Mutational analysis of a minibinder against a SAM-dependent methyltransferase

The target was a SAM-dependent methyltransferase from Actinomycetes, or possibly one domain of it.

Target sequence: MDFDRPVALIMHAVLDFLPDHTNPYGIVSRLLEPLAPGSYLSLTHCTSDFAPEAWGAVIDTYERRGIQAQARTKTEVLRFFRGLELVDPGLVVAHRWRPEPASGPSLVTDTQVSMYAGLARRSAGRERAGMGA

Starting binder sequence: SLKEKLEKIYEEYAKKIIDALEKNDEDELKKLAKELSKKLEDNDFLPPASAAAASGGGNLIIIIVVQSEDGKLFMVIIDSDGNVTIMEVN

In silico complex, binder last:
Amino acid sequence: MDFDRPVALIMHAVLDFLPDHTNPYGIVSRLLEPLAPGSYLSLTHCTSDFAPEAWGAVIDTYERRGIQAQARTKTEVLRFFRGLELVDPGLVVAHRWRPEPASGPSLVTDTQVSMYAGLARRSAGRERAGMGA
Amino acid sequence: SLKEKLEKIYEEYAKKIIDALEKNDEDELKKLAKELSKKLEDNDFLPPASAAAASGGGNLIIIIVVQSEDGKLFMVIIDSDGNVTIMEVN
Repeated sequence: MDFDRPVALIMHAVLDFLPDHTNPYGIVSRLLEPLAPGSYLSLTHCTSDFAPEAWGAVIDTYERRGIQAQARTKTEVLRFFRGLELVDPGLVVAHRWRPEPASGPSLVTDTQVSMYAGLARRSAGRERAGMGA
Repeated sequence: SLKEKLEKIYEEYAKKIIDALEKNDEDELKKLAKELSKKLEDNDFLPPASAAAASGGGNLIIIIVVQSEDGKLFMVIIDSDGNVTIMEVN
């Protein structure tokens, strides 16, 4: 009832601190379920894709401090958007997500950023016929 | 309980956080983050590992993950009206 209108669900650098054993994919699905069609999921997520050894060390440092954390691959992050329509340009390293067009060449690299950003929309969808009980 | 302590802490800050985000007031956001970290540490929580930035405009739901010193994970859910909901994760 509180979700009669579309909302933007903002999860920036959040899922990084929900390891797989917490079922983060299930959590995201449960948060999205009551939202109106046209609602958005916006997230960022750290990744080890570009510097896996360095990111292993970062995660180890968090764990020594008692902080649970997990970096994820692009494929693993894409799973959070399953069933949603990714907004152009899709899931990309954060500095590539709609940068300012007249800024000149970027000096920031994918490795330096090491974070995916994505925005997806929950479609109104077509009802599928035929998956009866 | 830890959940009740966390709820009271974030109820004090939720509207200020939403207002600072809507105004894109980075200095206020930094100030609130420092105050919040102090309150959390004083109440047996670890400071939040990162602050999520939200782009402004429209109806928002913001999620923050907080861990207690004994390893319990909570999700703090803040809506655009400043209402706070706490979910225990583990």

All structures and effects on binding came from computational prediction and are best read as informed estimates, since none was measured.

Step 1 changed the binder's Ser50 to Met, Ala53 to His, Ala54 to Leu and Asn59 to Met. With these mutations in place, the target was predicted to be engaged less well than by the starting design, which remained the current lead. The small loop residues had grazed target Ile10, His12 and Ala13, while Asn59 had packed against target Val7 and shared a backbone hydrogen bond with Ala8. The variant could not be placed reliably, perhaps because larger side chains crowded the loop.

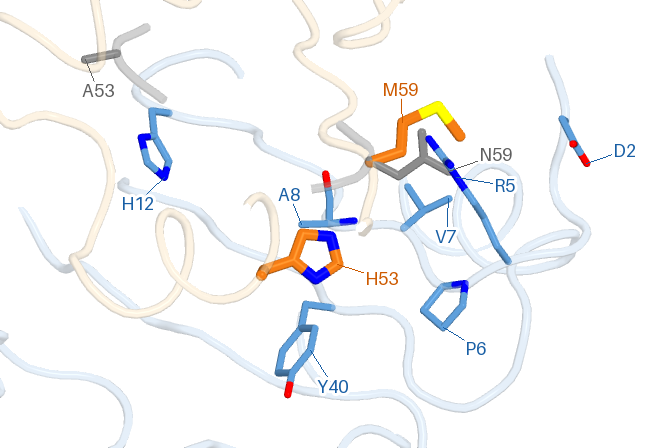
Binder Asn59 to Met and Ala53 to His near target Val7, Ala8 and His12, with old side chains in gray, new ones in orange and target residues in blue. Dashes in these pictures mark polar contacts in a single prediction; some don't hold up in repeat predictions, and the text doesn't count them.

Step 2 changed Ala49 to Tyr, Ala54 to Leu, Ile61 to Glu and Val89 to Leu. Our calculations indicated that this set disfavored complex formation, and it yielded no dependable pose. Ile61, in the binder's first strand, had rested on target Phe3, Val7 and Leu9 while pairing with the backbone of Ala8 and Ile10. A charge on this nonpolar patch was a plausible cause, although Tyr also added bulk where Ala49 had met target Phe17.

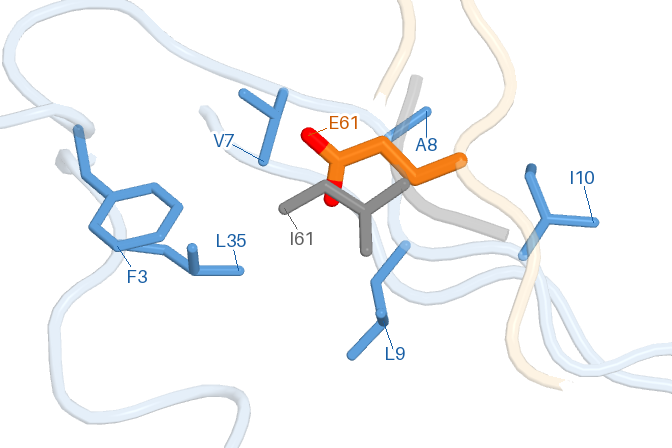
Binder Ile61 to Glu, overlaid on the earlier design's pose, beside target Phe3, Val7 and Leu9.

Step 3 changed Glu22 to Lys and Leu73 to Ile. Compared with the current lead, the pair was predicted to enhance affinity, and both mutations were carried forward. Helix position 22 made no stable target contact with either residue. In the second strand, Leu73 had only brushed target Phe17 and Thr22, whereas Ile73 packed against target Gln68. Binder Gln67 also gained a hydrogen bond to the backbone of that residue, and binder Val89 settled on target Ile27. Beta-branched Ile favors strands and may have seated this region better.

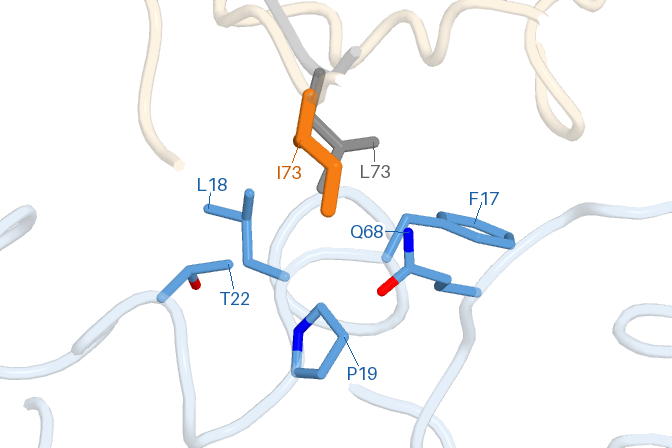
Binder Leu73 to Ile near target Phe17, Thr22 and Gln68.

Step 4 changed Leu60 to Ile and Ile73 to Gln. The variant was annotated as strongly affinity-lowering in the prediction and was dropped. Leu60 had lightly touched target Val7 and Ala8, and Ile73 had packed on target Gln68. Flexible, polar Gln may have reproduced that packing poorly, but no credible complex was obtained to test the idea.

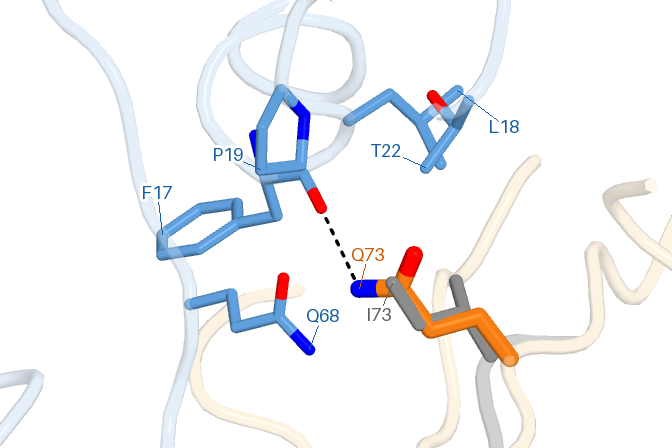
Binder Ile73 to Gln near target Phe17, Thr22 and Gln68.

Step 5 changed Ile73 to Val and Val89 to Phe. The binder bearing these mutations was expected to stick to the target far less well than the current lead, and its placement was uncertain. Val shortened the side chain that had reached target Gln68, while Phe enlarged the loop residue lying on target Thr22 and Ile27. Both stayed nonpolar, suggesting that size mattered at one or both sites.

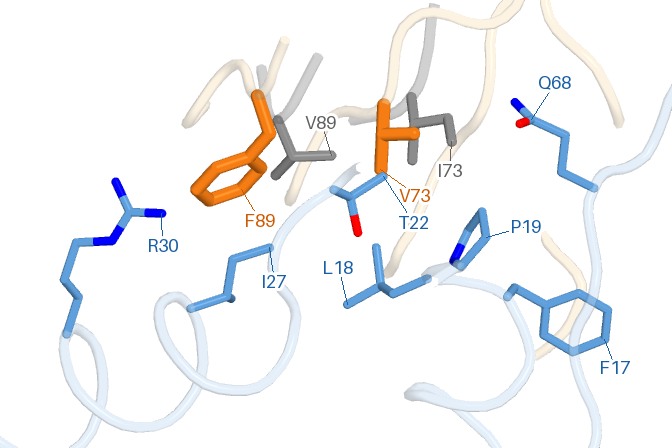
Binder Ile73 to Val and Val89 to Phe near target Thr22, Ile27 and Gln68.

Step 6 changed Ser50 to Trp, Leu60 to Ile, Met75 to Leu and Val89 to Asp. With these in place, modelled engagement was much poorer than for the current lead, and no trustworthy pose emerged. Met75, in the second strand, had packed on target Ile27 and Leu31. Asp89 brought a charge to the neighboring Thr22 and Ile27 contact, and Trp50 added a large ring where Ser had skimmed target Ala13 and Phe17. Individual contributions could not be separated.

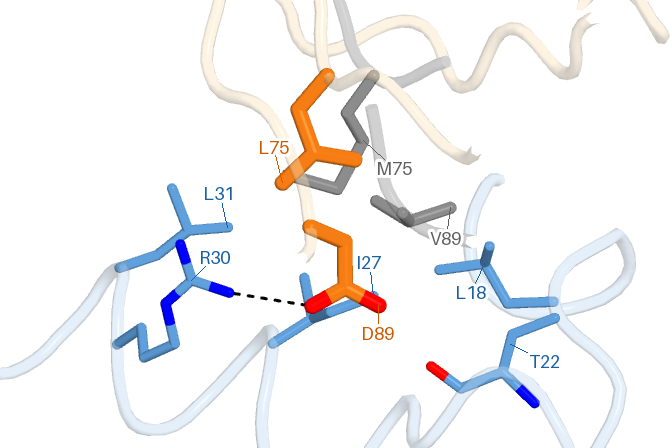
Binder Met75 to Leu and Val89 to Asp near target Thr22, Ile27 and Leu31.

Step 7 changed Leu60 to Val, Ile61 to Lys, Met75 to Arg and Val89 to Met. Our calculations indicated that the combination strongly disfavored complex formation, leaving the binding mode undefined. Ile61 had contacted target Met1, Val7 and Leu9, and Met75 had covered target Ile27 and Leu31. Burying positive charges against these hydrophobic groups was probably costly.

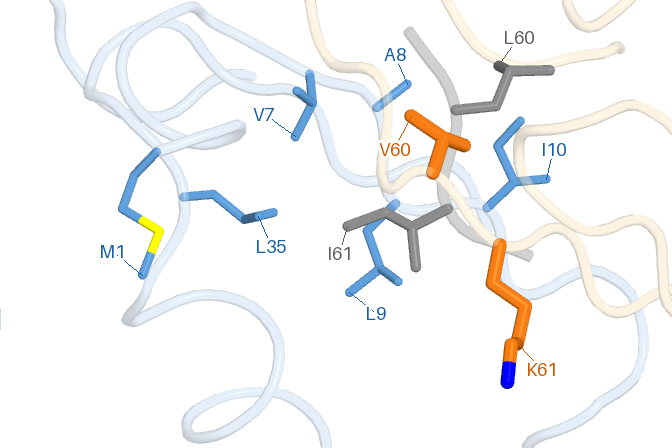
Binder Ile61 to Lys and Leu60 to Val near target Met1, Val7, Ala8 and Leu9.

Step 8 changed Ala49 to Gln and Val65 to Tyr. Relative to the current lead, the pair was predicted to reduce affinity sharply. Loop residue Ala49 and first-strand Val65 had both packed on target Phe17, with Val65 also reaching Leu18. The larger replacements may not have fitted around that ring, though the variant's pose was too uncertain to confirm this.

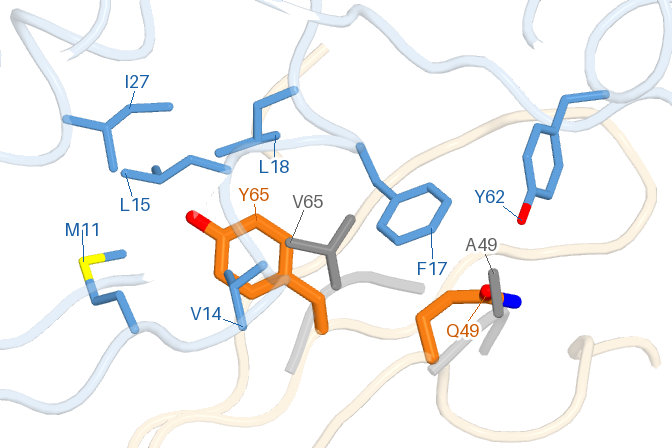
Binder Val65 to Tyr and Ala49 to Gln near target Val14, Phe17 and Leu18.

Step 9 changed Ile64 to Gly and Asp79 to Tyr. This variant was annotated as affinity-enhancing in the prediction and became the current lead. First-strand Ile64 had lacked a consistent target contact, and Gly64 only grazed target Val14. In the second strand, Asp79 had scarcely reached target Met1, whereas Tyr79 packed on both Met1 and Phe3. An aromatic ring suits these nonpolar side chains better than a carboxylate, making Tyr79 the likelier contributor.

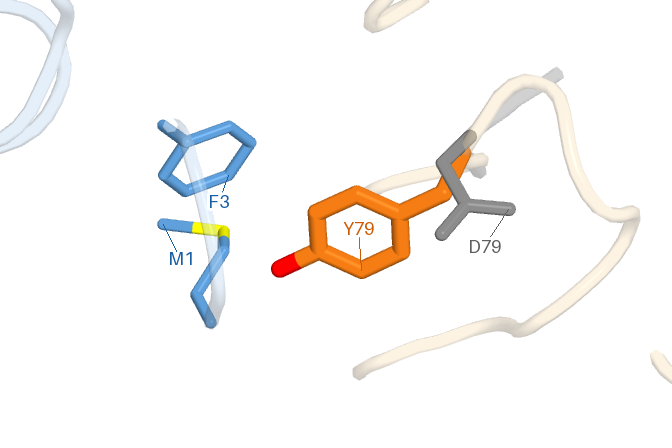
Binder Asp79 to Tyr beside target Met1 and Phe3.

Step 10 changed Asn59 to Val and Tyr79 back to Asp. The resulting binder was expected to hold the target much more weakly than the current lead. It adopted a different pose, in which Val59 lay on target Ile10 in place of the Val7 contact and Ala8 backbone bond made by Asn. Asp79 lost the packing on target Met1 and Phe3. Because earlier leads had also carried Asp79, Val59 or the retained Gly64 may have contributed to the shift.

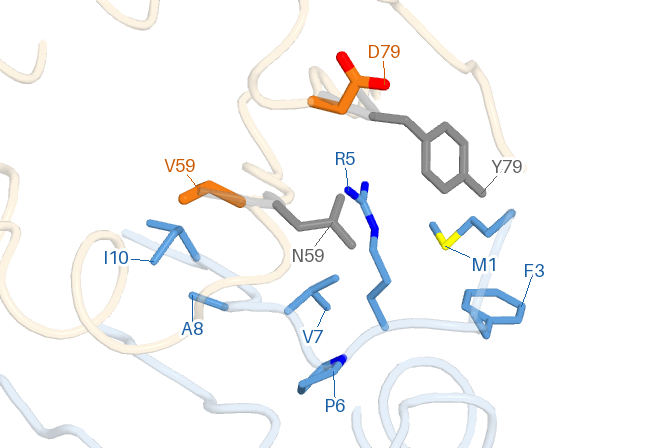
Binder Asn59 to Val and Tyr79 to Asp near target Met1, Phe3, Val7 and Ile10.

Step 11 changed Ile61 to Glu and Tyr79 to Glu. With both in place, the target was predicted to be engaged less well than by the current lead. Neither Glu maintained a target contact. Packing on target Met1, Phe3, Val7 and Leu9 disappeared at these positions, along with the backbone pairing of residue 61, and binder Ala54 left target Ile10. As in steps 2 and 7, this patch appeared unsuited to charge.

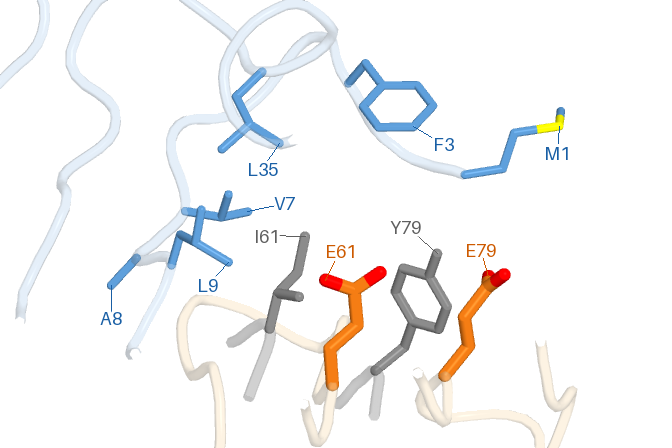
Binder Ile61 to Glu and Tyr79 to Glu near target Met1, Phe3, Val7 and Leu9.

Step 12 changed Ala49 to Ser, Ala53 to Gln, Ile63 to Val and Met75 to Leu. Our calculations indicated that the set favored complex formation, and all four were retained. Ser49 still packed on target Phe17, while Gln53 turned a glancing contact with target His12 into a hydrogen bond from its own backbone. First-strand Val63 kept the pairing with target Ile10 and packing on Met11, but gave up Leu9, Val14 and Leu31. Leu75 moved from target Ile27 and Leu31 to Leu18. The contacts did not single out a cause, although Leu75 alone now seemed unlikely to explain step 6.

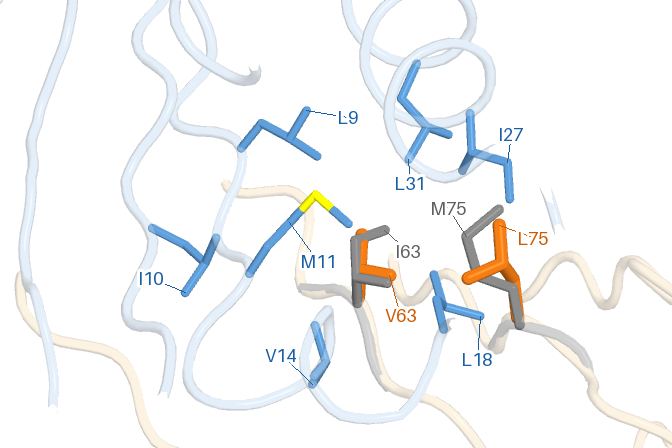
Binder Ile63 to Val and Met75 to Leu near target Ile10, Met11, Leu18 and Leu31.

Step 13 changed Gln53 to Met, Leu75 to Met, Ile77 to Thr and Tyr79 to Ile. Compared with the current lead, these mutations were predicted to reduce affinity. Met53 packed on target His12 without the hydrogen bond, and Met75 returned from target Leu18 to Ile27 and Leu31. Thr77 lost a faint contact with target Leu31, and Ile79 reached target Met1 but not Phe3. Binder Asp81 also lost a hydrogen bond to the Met1 backbone, suggesting a looser hold on the target's N-terminus.

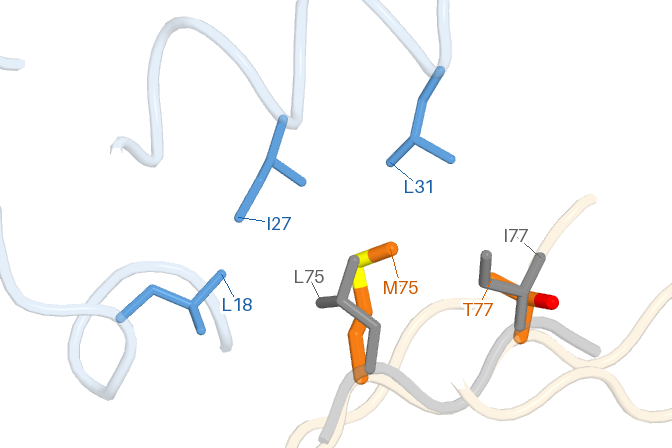
Binder Leu75 to Met and Ile77 to Thr near target Leu18, Ile27 and Leu31.

Step 14 changed Leu60 to Met and Gln67 to Asn. The prediction classed this variant as markedly affinity-lowering. First-strand Gln67 had hydrogen-bonded to the backbone of target Phe17 and Gln68 and packed on target Ile67 and Gln68. Asn, one methylene shorter, kept only the Ile67 contact, probably for lack of reach. Met60 packed on target Ile10, but binder Asn59 lost its packing on Val7 and binder Ile73 its packing on Gln68.

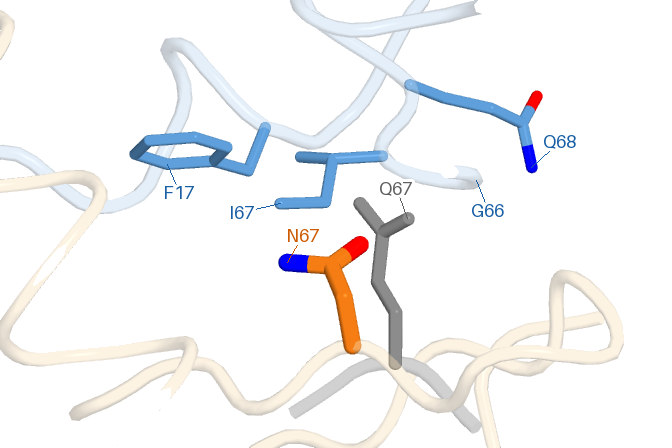
Binder Gln67 to Asn near target Phe17, Ile67 and Gln68.

Step 15 changed Asn59 to Phe, Leu60 to Trp, Gly71 to Thr and Asp81 to Leu. The binder bearing them was expected to stick far less well than the current lead. Phe59 packed on target Arg5 and Val7 and still paired with Ala8, but lacked the hydrogen bond from Asn to the target's Pro6 backbone. Trp60 made only light contacts. Second-strand Thr71 lost the backbone bond that Gly had made to target Gln68, and loop residue Leu81 lost the bond to target Met1. Binder Ile73 and Val89 also left target Gln68 and Thr22, respectively, so both ends of the interface appeared weakened.

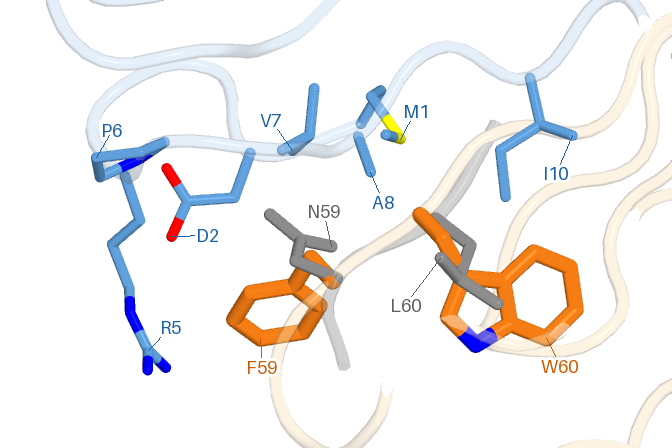
Binder Asn59 to Phe and Leu60 to Trp near target Arg5, Pro6, Val7 and Ala8.

Step 16 changed Gln53 to Met and Asn59 to Leu. With this pair in place, computed engagement fell below that of the current lead. Met53 merely brushed target His12, and Leu59 made the same contacts as Phe59 had. Binder Leu60 gained packing on target Ile10, but this apparently did not offset the lost hydrogen bonds to target His12, Pro6 and, from binder Asp81, Met1.

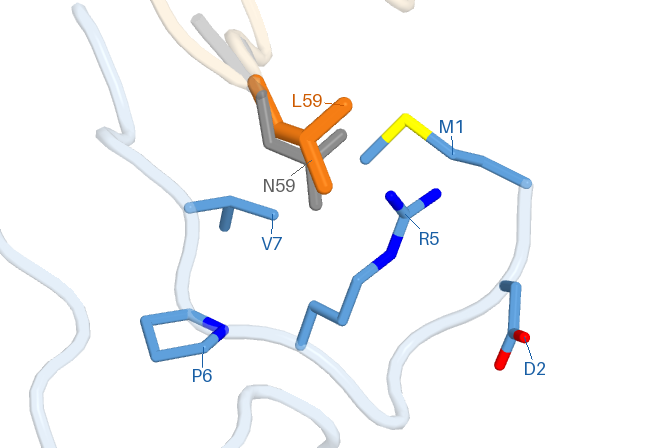
Binder Asn59 to Leu near target Met1, Arg5, Pro6 and Val7.

Step 17 changed Pro47 to Met, Ser55 to Gly, Asn59 to Glu and Leu60 to Phe. Our calculations indicated that these mutations favored complex formation, and they were kept. Loop position 47 still had no stable target contact, but neighboring Pro48 began packing on target Ile67. Gly55 and Phe60 touched the target only lightly. Glu59 retained target Val7 and Ala8 while losing Met1 and the Pro6 bond, which was therefore dispensable here. A rearranged loop may have helped, though the contacts explained the gain only in part.

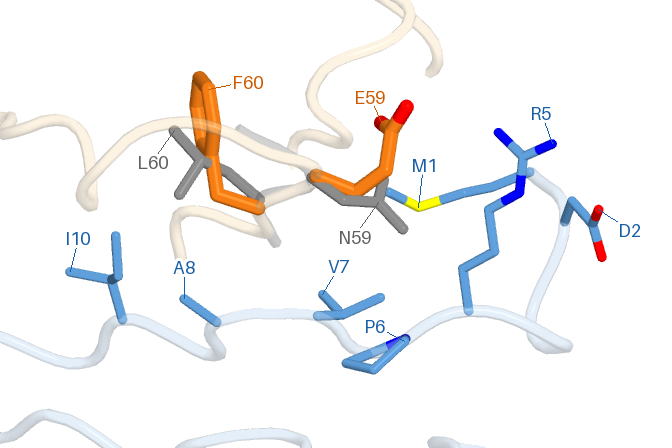
Binder Asn59 to Glu and Leu60 to Phe near target Met1, Val7, Ala8 and Ile10.

The step 17 design, combining the mutations of steps 3, 9, 12 and 17, was the best overall. It was predicted to bind far better than the starting design, through a confidently modelled interface.

Final binder sequence: SLKEKLEKIYEEYAKKIIDALKKNDEDELKKLAKELSKKLEDNDFLMPSSAAQAGGGGEFIIVGVVQSEDGKIFLVIIYSDGNVTIMEVN

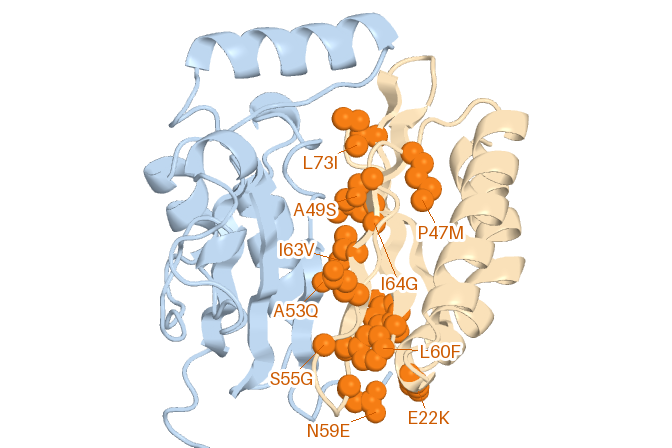
The whole final complex, with the target in pale blue, the binder in pale orange and side chains differing from the start as orange spheres.

Because mutations were always combined, preferences at single positions remained inferences. The predictions favored a binder strand whose residues 59, 61 and 63 paired with the backbone of target Ala8 and Ile10, surrounded by nonpolar side chains of suitable size. These were Ile61 on target Met1 and Leu9, Val63 on Met11, Val65 on Val14 and Phe17, Leu75 on Leu18, Val89 on Thr22 and Ile27, and aromatic Tyr79 on Met1 and Phe3. Near target Ile67 and Gln68, they favored the binder's long, polar Gln67 together with Pro48, Gly71 and Ile73. In the binder loop, they favored a small residue at 49, Gln53 hydrogen-bonding to target His12, and Asn or Glu at 59.

The predictions argued against charges at binder positions 61, 75, 79 and 89, nonpolar replacements at 53 and 59, shorter side chains at 67 and 73, and added bulk at 49, 50, 54, 65 and 89.